Minibinder design against a polymerase beta nucleotidyltransferase domain-containing protein

The target was a polymerase beta nucleotidyltransferase domain-containing protein from Hyphomicrobiales, possibly a single domain of it.

Target sequence: MDPELLIWFPRIAEWARSVPQIKEVWVFGSRARGNHRPDSDLDVAVVMADGDEGQRLGNWFALAKNWETELSMLISVRVDLDIGDADIATSVVAPALAREGICVFRRTME

Starting binder sequence: NNLSPAQKRKVARQITTAFREMLVLLRQIQRKQRRARRLQASPQGEEKQGEIAQIKQEVAALEAEYEAVAQLILALQARHAQ

Here is the predicted structure of the unmutated complex.
Amino acid sequence: MDPELLIWFPRIAEWARSVPQIKEVWVFGSRARGNHRPDSDLDVAVVMADGDEGQRLGNWFALAKNWETELSMLISVRVDLDIGDADIATSVVAPALAREGICVFRRTME
Amino acid sequence: NNLSPAQKRKVARQITTAFREMLVLLRQIQRKQRRARRLQASPQGEEKQGEIAQIKQEVAALEAEYEAVAQLILALQARHAQ
């Protein structure tokens, strides 16, 4: 695991807490595995809160570009953001989350 | 003029399908843009300008498809709201 993640995780979690459309945030990819280059992107997956597939996708397309920019500015590393919902995630992202995913934030239902 | 509950469910499925198509297109665009950037940065970048130009044309075509699907989604959303 990239040691910089320990610095970034609290910041990402606090950011995610302020975003009601986010249920979970996960980190995966080379920085999670610890075999990254110094200039590697941070691979981040978001599990969307509430709604059916169409509603979650609609919110994703409305918000994801802004989220990617905000996160990249927050930690000063380029963030590569993708949707992580189990029924939507690609054949690339879903196995990566299962293999090496680190949960940074999970919203409680309270 | 109002859609039946069954017709609204059909339009909602069409919207979801169109959003999934936009995800596929976006990922294709990103992959091609990354390839073009790598070619541009390589020591042989000058001699690969023809390939870079072809990739940029392919990206422009995919962006046009993405925009067309986005317009379809807007029309479907308006229909679903009626």

All structures and binding outcomes here were computed, with no experimental measurement behind them.

1. M22Y, when placed in the starting design, shifted predicted binding unfavorably. In the binder's first helix, Met22 had rested against Phe61 of the target. With the bulkier, more rigid tyrosine, the model could not settle on a reliable pose, so there were no new contacts to explain the loss in this background. The starting design remained the running best.

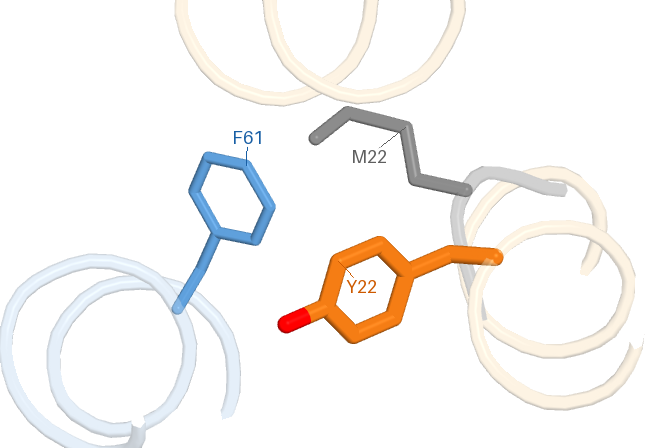
M22Y beside target Phe61, with the old side chain in gray, the new one in orange and target residues in blue. The close-ups each come from a single predicted structure, whose polar contacts are dashed; the text goes by what most predictions agree on, which may be fewer bonds.

2. With T16I tried next, binding to the target rose sharply, per model. Thr16, in the first helix, had lain against the target's helical residues Glu53 and Gly54, and isoleucine kept the same partners. Elsewhere, binder Arg34 gained a salt bridge to target Asp43. A larger, nonpolar side chain probably covered the surface around the glycine better than threonine with its hydroxyl. T16I was carried forward.

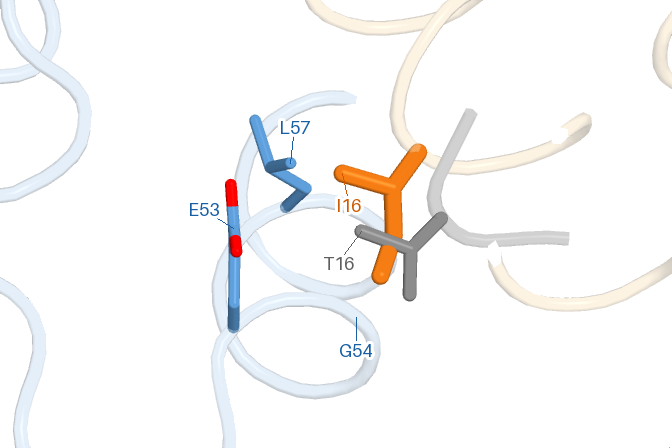
T16I with target Glu53, Gly54 and Leu57.

3. Modelling L26W suggested better binding to the target. Leu26, further along the first helix, had only grazed target Phe61. Tryptophan reached Trp60, Ala64 and Lys65 on the target and hydrogen-bonded to the backbone of its strand residue Leu81. Binder Gln30 gained a hydrogen bond to target Glu68 and binder Arg27 met target Val93, while binder Ile16 lost target Gly54. The indole ring likely suited the site by offering both a broad face and an NH donor. L26W joined the running best.

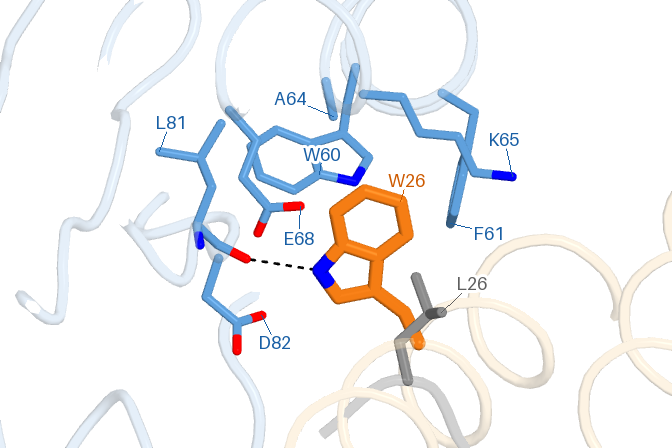
L26W among target Trp60, Phe61, Ala64, Lys65 and Leu81.

4. Assuming the binder acquired R38K, the complex was predicted to be about as stable as before. Arg38, in the first helix, had sat against the target's loop residue Arg37, placing positive charges close together. Lysine kept both the contact and the like-charge pairing, which may be why little changed. The binder's own Arg37 picked up a salt bridge to target Asp80, with no evident benefit. The mutation was not kept.

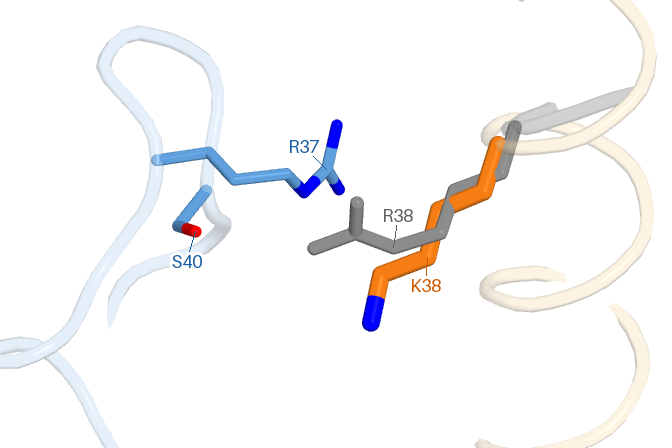
R38K near target Arg37 and Ser40.

5. The reversion I16T in the binder greatly weakened predicted binding. In the running best, Ile16 had touched target Glu53 and Leu57, but threonine reached only Glu53. Binder Leu23 also lost target Leu57, and binder Trp26 lost target Ala64 and Lys65. New contacts from binder Trp26 to target Asp82 and from binder Arg27 to target Thr90 did not compensate. Nonpolar bulk at position 16 appeared to help seat the rest of the helix, and Ile16 stayed.

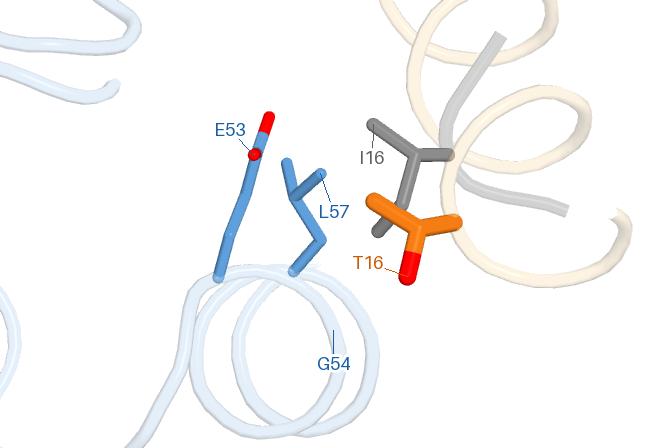
I16T with target Glu53, Gly54 and Leu57.

6. The R37K variant was set against the running best, and its predicted binding was far inferior. Binder Arg37, in the first helix, had formed a salt bridge with target Asp41 and lain against target Arg78 despite their shared charge. Lysine lost the bridge and only brushed Arg78. Binder Leu23, Arg27 and Gln30 also shed contacts, although binder Ile16 regained target Gly54. Positive charge alone was seemingly insufficient, perhaps because these loop residues called for arginine's reach and flat guanidinium group. Binder Arg37 was retained.

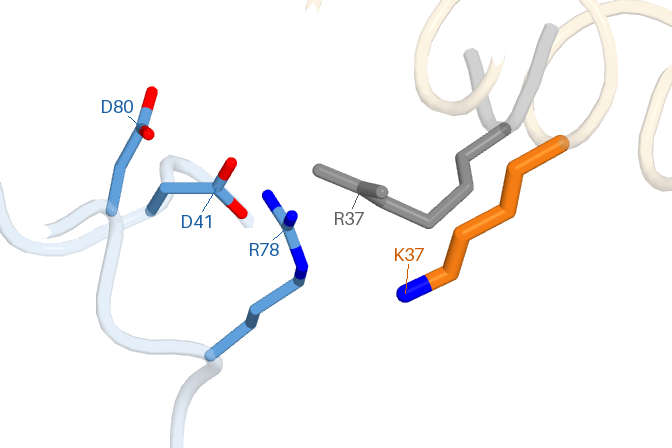
R37K with target Asp41, Arg78 and Asp80.

7. F19V, introduced into the running best, shifted predicted binding very unfavorably. Phe19, in the first helix, had spread across Leu57, Gly58 and Phe61 on a target helix. The valine variant yielded no dependable pose. A glycine leaves room on a helix surface for a flat ring, and the short, branched valine was probably unable to fill it. Phe19 stayed.

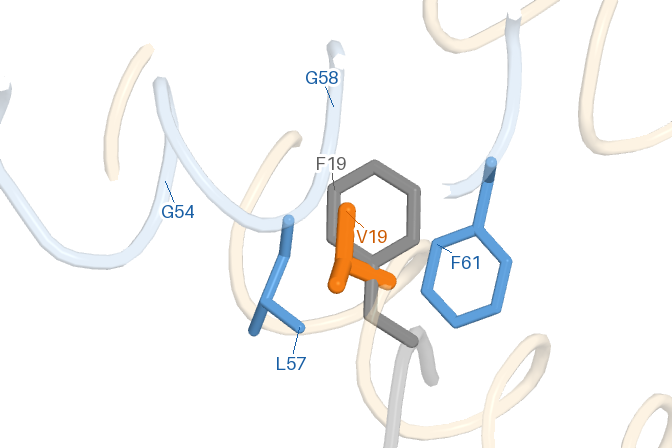
F19V against target Leu57, Gly58 and Phe61.

8. When F19L, W26L and R34K were tried together, binding dropped steeply, per model. All lay in the first helix. Leu19 kept target Leu57 and Phe61 but missed Gly58. Leu26 held no lasting contact, giving up the tryptophan's packing and backbone hydrogen bond. Arg34 had formed salt bridges with target Asp41, Asp43 and Asp80, whereas lysine kept only Asp41. Binder Gln30 also lost target Glu68 and Asp80. The loss could not be apportioned among the mutations, although candidate 3 had already favored tryptophan over leucine at position 26. None was kept.

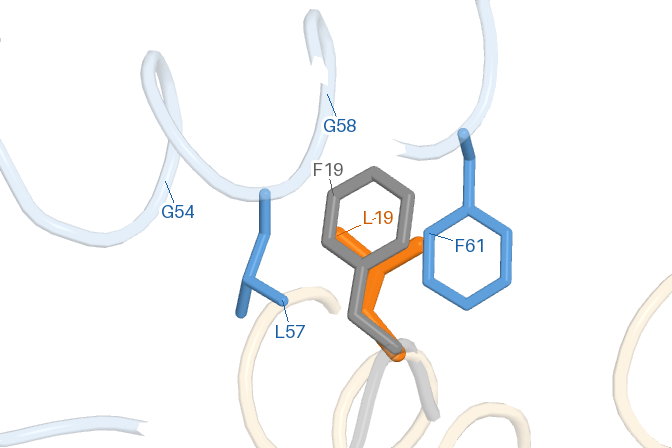
F19L against target Leu57, Gly58 and Phe61.

9. Evaluating L23I pointed to poorer predicted binding. Leu23, in the first helix, had nestled among the target's hydrophobic Leu57, Trp60, Phe61 and Ile83. Isoleucine retained all but Trp60. Binder Gln30 lost target Asp80 and binder Arg34 packed less closely with target Asp41, while binder Arg37 gained a salt bridge to target Asp80. The two side chains are equal in size, so branching nearer the backbone was the likely source of the poorer fit. Leu23 stayed.

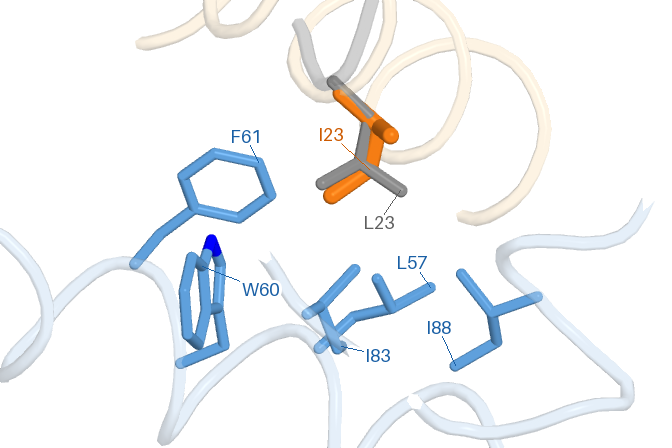
L23I among target Leu57, Trp60, Phe61 and Ile83.

10. With the binder given A12Y, M22Y and Q30K, all in the first helix, the complex was predicted to be more stable. Ala12 had made no lasting contact, and tyrosine only skimmed target Asp52, Gly54 and Gln55. Tyr22 added target Trp60 to the Phe61 contact that methionine had made. Lys30 exchanged glutamine's hydrogen bonds to target Glu68 and the Leu81 backbone, along with its Asp80 contact, for a salt bridge to Glu68. Binder Ile16 moved from target Glu53 to Gly54, and binder Leu23 lost target Leu57. Aromatic packing and charge pairing were both plausible contributors, but no mutation could be credited alone. M22Y had fared badly by itself in candidate 1, so either its effect depended on the background or the other mutations outweighed it. All three were carried forward.

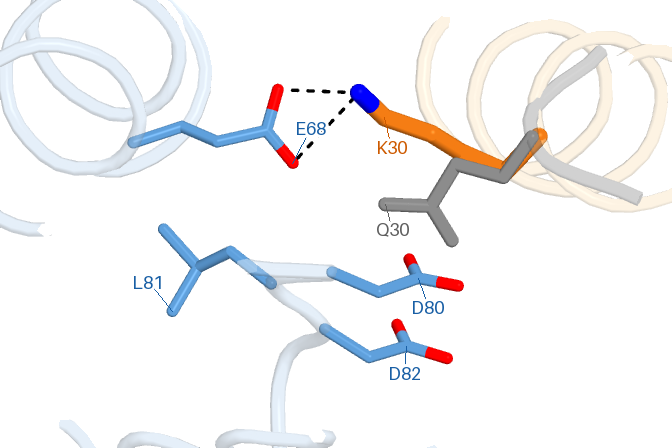
Q30K with target Glu68, Asp80 and Leu81.

11. The mutation I16S in the binder weakened predicted binding. Ile16 had been resting on target Gly54, and serine made no persistent contact with the target. As with threonine, a small hydroxyl-bearing side chain seemed to leave this patch poorly covered. The running best was unchanged.

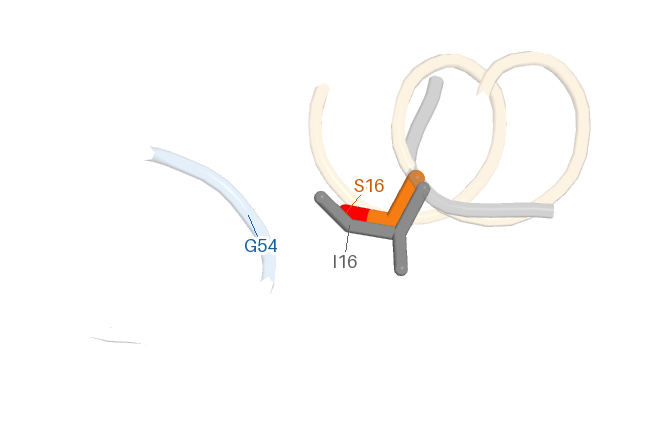
I16S opposite target Gly54.

12. The I16L variant was compared with the running best, and its predicted binding was nearly indistinguishable. Leucine replaced isoleucine's packing on target Gly54 with glancing contacts to Glu53 and Gly54. Taken with the threonine and serine results, this suggested that size and nonpolar character mattered more here than exact branching. Ile16 was retained.

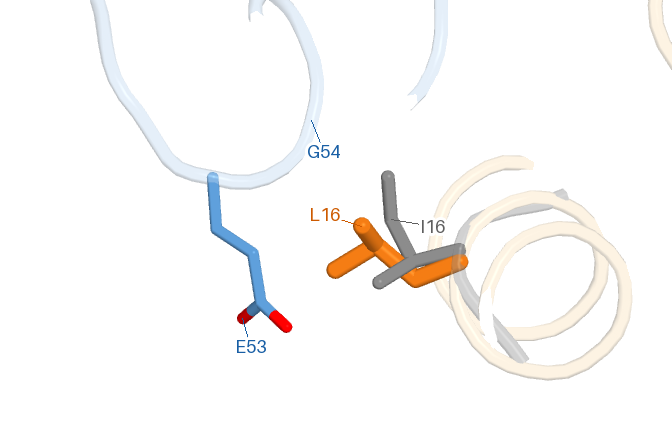
I16L with target Glu53 and Gly54.

13. R38K, placed this time in the newer running best, left predicted binding about where it was. Binder Arg38 had been near the like-charged target Arg37, while lysine had no regular partner on the target. Removing that close approach brought no clear gain, suggesting that position 38 contributed little with either residue. Arg38 stayed.

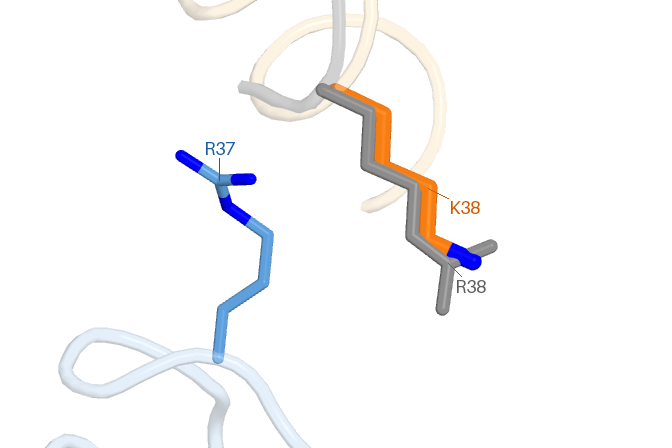
R38K near target Arg37.

14. With K30R tried, binding held roughly steady, per model. Arginine preserved the salt bridge from Lys30 to target Glu68 and also packed against that glutamate. Binder Arg27 gained a hydrogen bond to the backbone of target Ile88. Unlike position 37, this site appeared to accept either positive side chain, and the added contacts brought no clear advantage. Lys30 was kept.

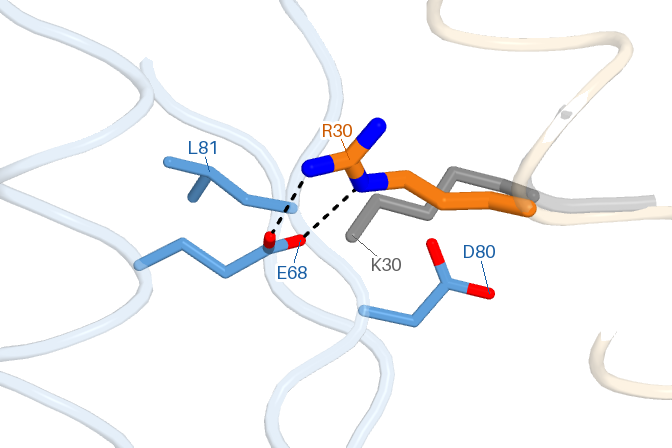
K30R with target Glu68, Asp80 and Leu81.

15. Modelling Y22A, R34A and A70V together suggested poorer binding. Ala22 still touched target Phe61 but lost the tyrosine's contact with Trp60. Ala34 gave up the salt bridges to target Asp41, Asp43 and Asp80. In the second helix, Ala70 had sat against target Phe61, yet the larger valine made no consistent contact, and binder Leu74 lost Phe61 too. Binder Trp26 lost target Glu68 and its hydrogen bond to target Leu81. Binder Tyr12 settled closer to target Asp52, Gly54 and Gln55 without offsetting these losses. The mutations were not tested separately, so none could be singled out, and none was kept.

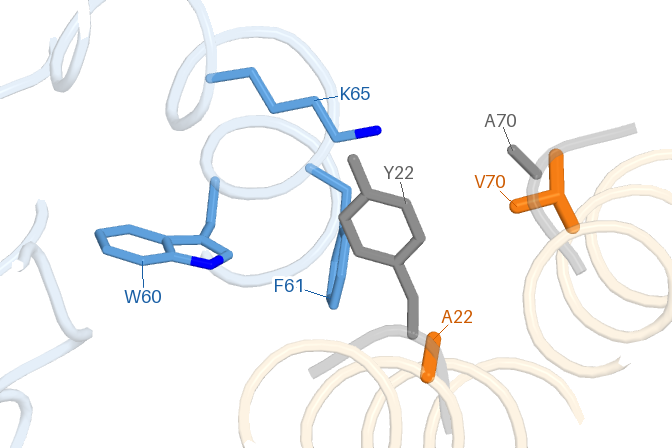
Y22A and A70V with target Trp60, Phe61 and Lys65.

16. If the binder acquired Y66W, the complex was expected to be about as stable as before. Tyr66, in the second helix, had made only a marginal contact with target Lys65, and tryptophan did the same. Binder Arg27 gained a hydrogen bond to the target Ile88 backbone. The larger ring apparently found no more surface to cover, and Tyr66 stayed.

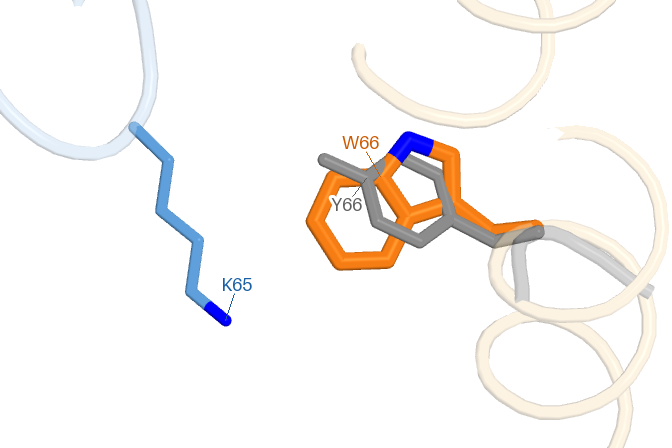
Y66W beside target Lys65.

The best design overall was candidate 10, carrying A12Y, T16I, M22Y, L26W and Q30K. Its interface was modelled with confidence, and its predicted binding was far better than that of the starting design.

Final binder sequence: NNLSPAQKRKVYRQIITAFREYLVLWRQIKRKQRRARRLQASPQGEEKQGEIAQIKQEVAALEAEYEAVAQLILALQARHAQ

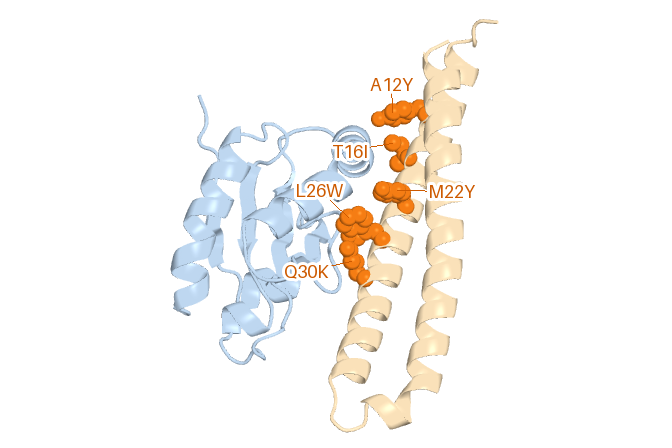
The final complex, with the target in pale blue, the binder in pale orange and side chains that differ from the start as orange spheres.

Against this target, the predictions favored a first helix presenting nonpolar side chains followed by positive ones. The nonpolar stretch called for isoleucine or leucine at position 16 near target Gly54, Phe19 over target Leu57, Gly58 and Phe61, and Leu23 against target Trp60 and Ile83. Trp26 was preferred for bridging the target's helix and its Leu81 backbone. Binder Tyr22, Ala70, Ile73 and Leu74 surrounded target Phe61, although their individual value was not established.

The positive residues met the target's acidic ones. Lysine or arginine at position 30 paired with target Glu68, Arg34 with target Asp41, Asp43 and Asp80, and binder Arg37 with target Asp41. Support for Arg34 came only from contacts and combined mutations. Binder Arg20 and Arg27 formed salt bridges to target Glu53 and Asp82, respectively, but were never varied.

The predictions argued against small polar residues at binder position 16, valine at 19, isoleucine at 23, leucine at 26 and lysine at 37. Tyrosine at 22 appeared in an improved design only alongside other mutations, and the swaps tried at 38 and 66 made little difference.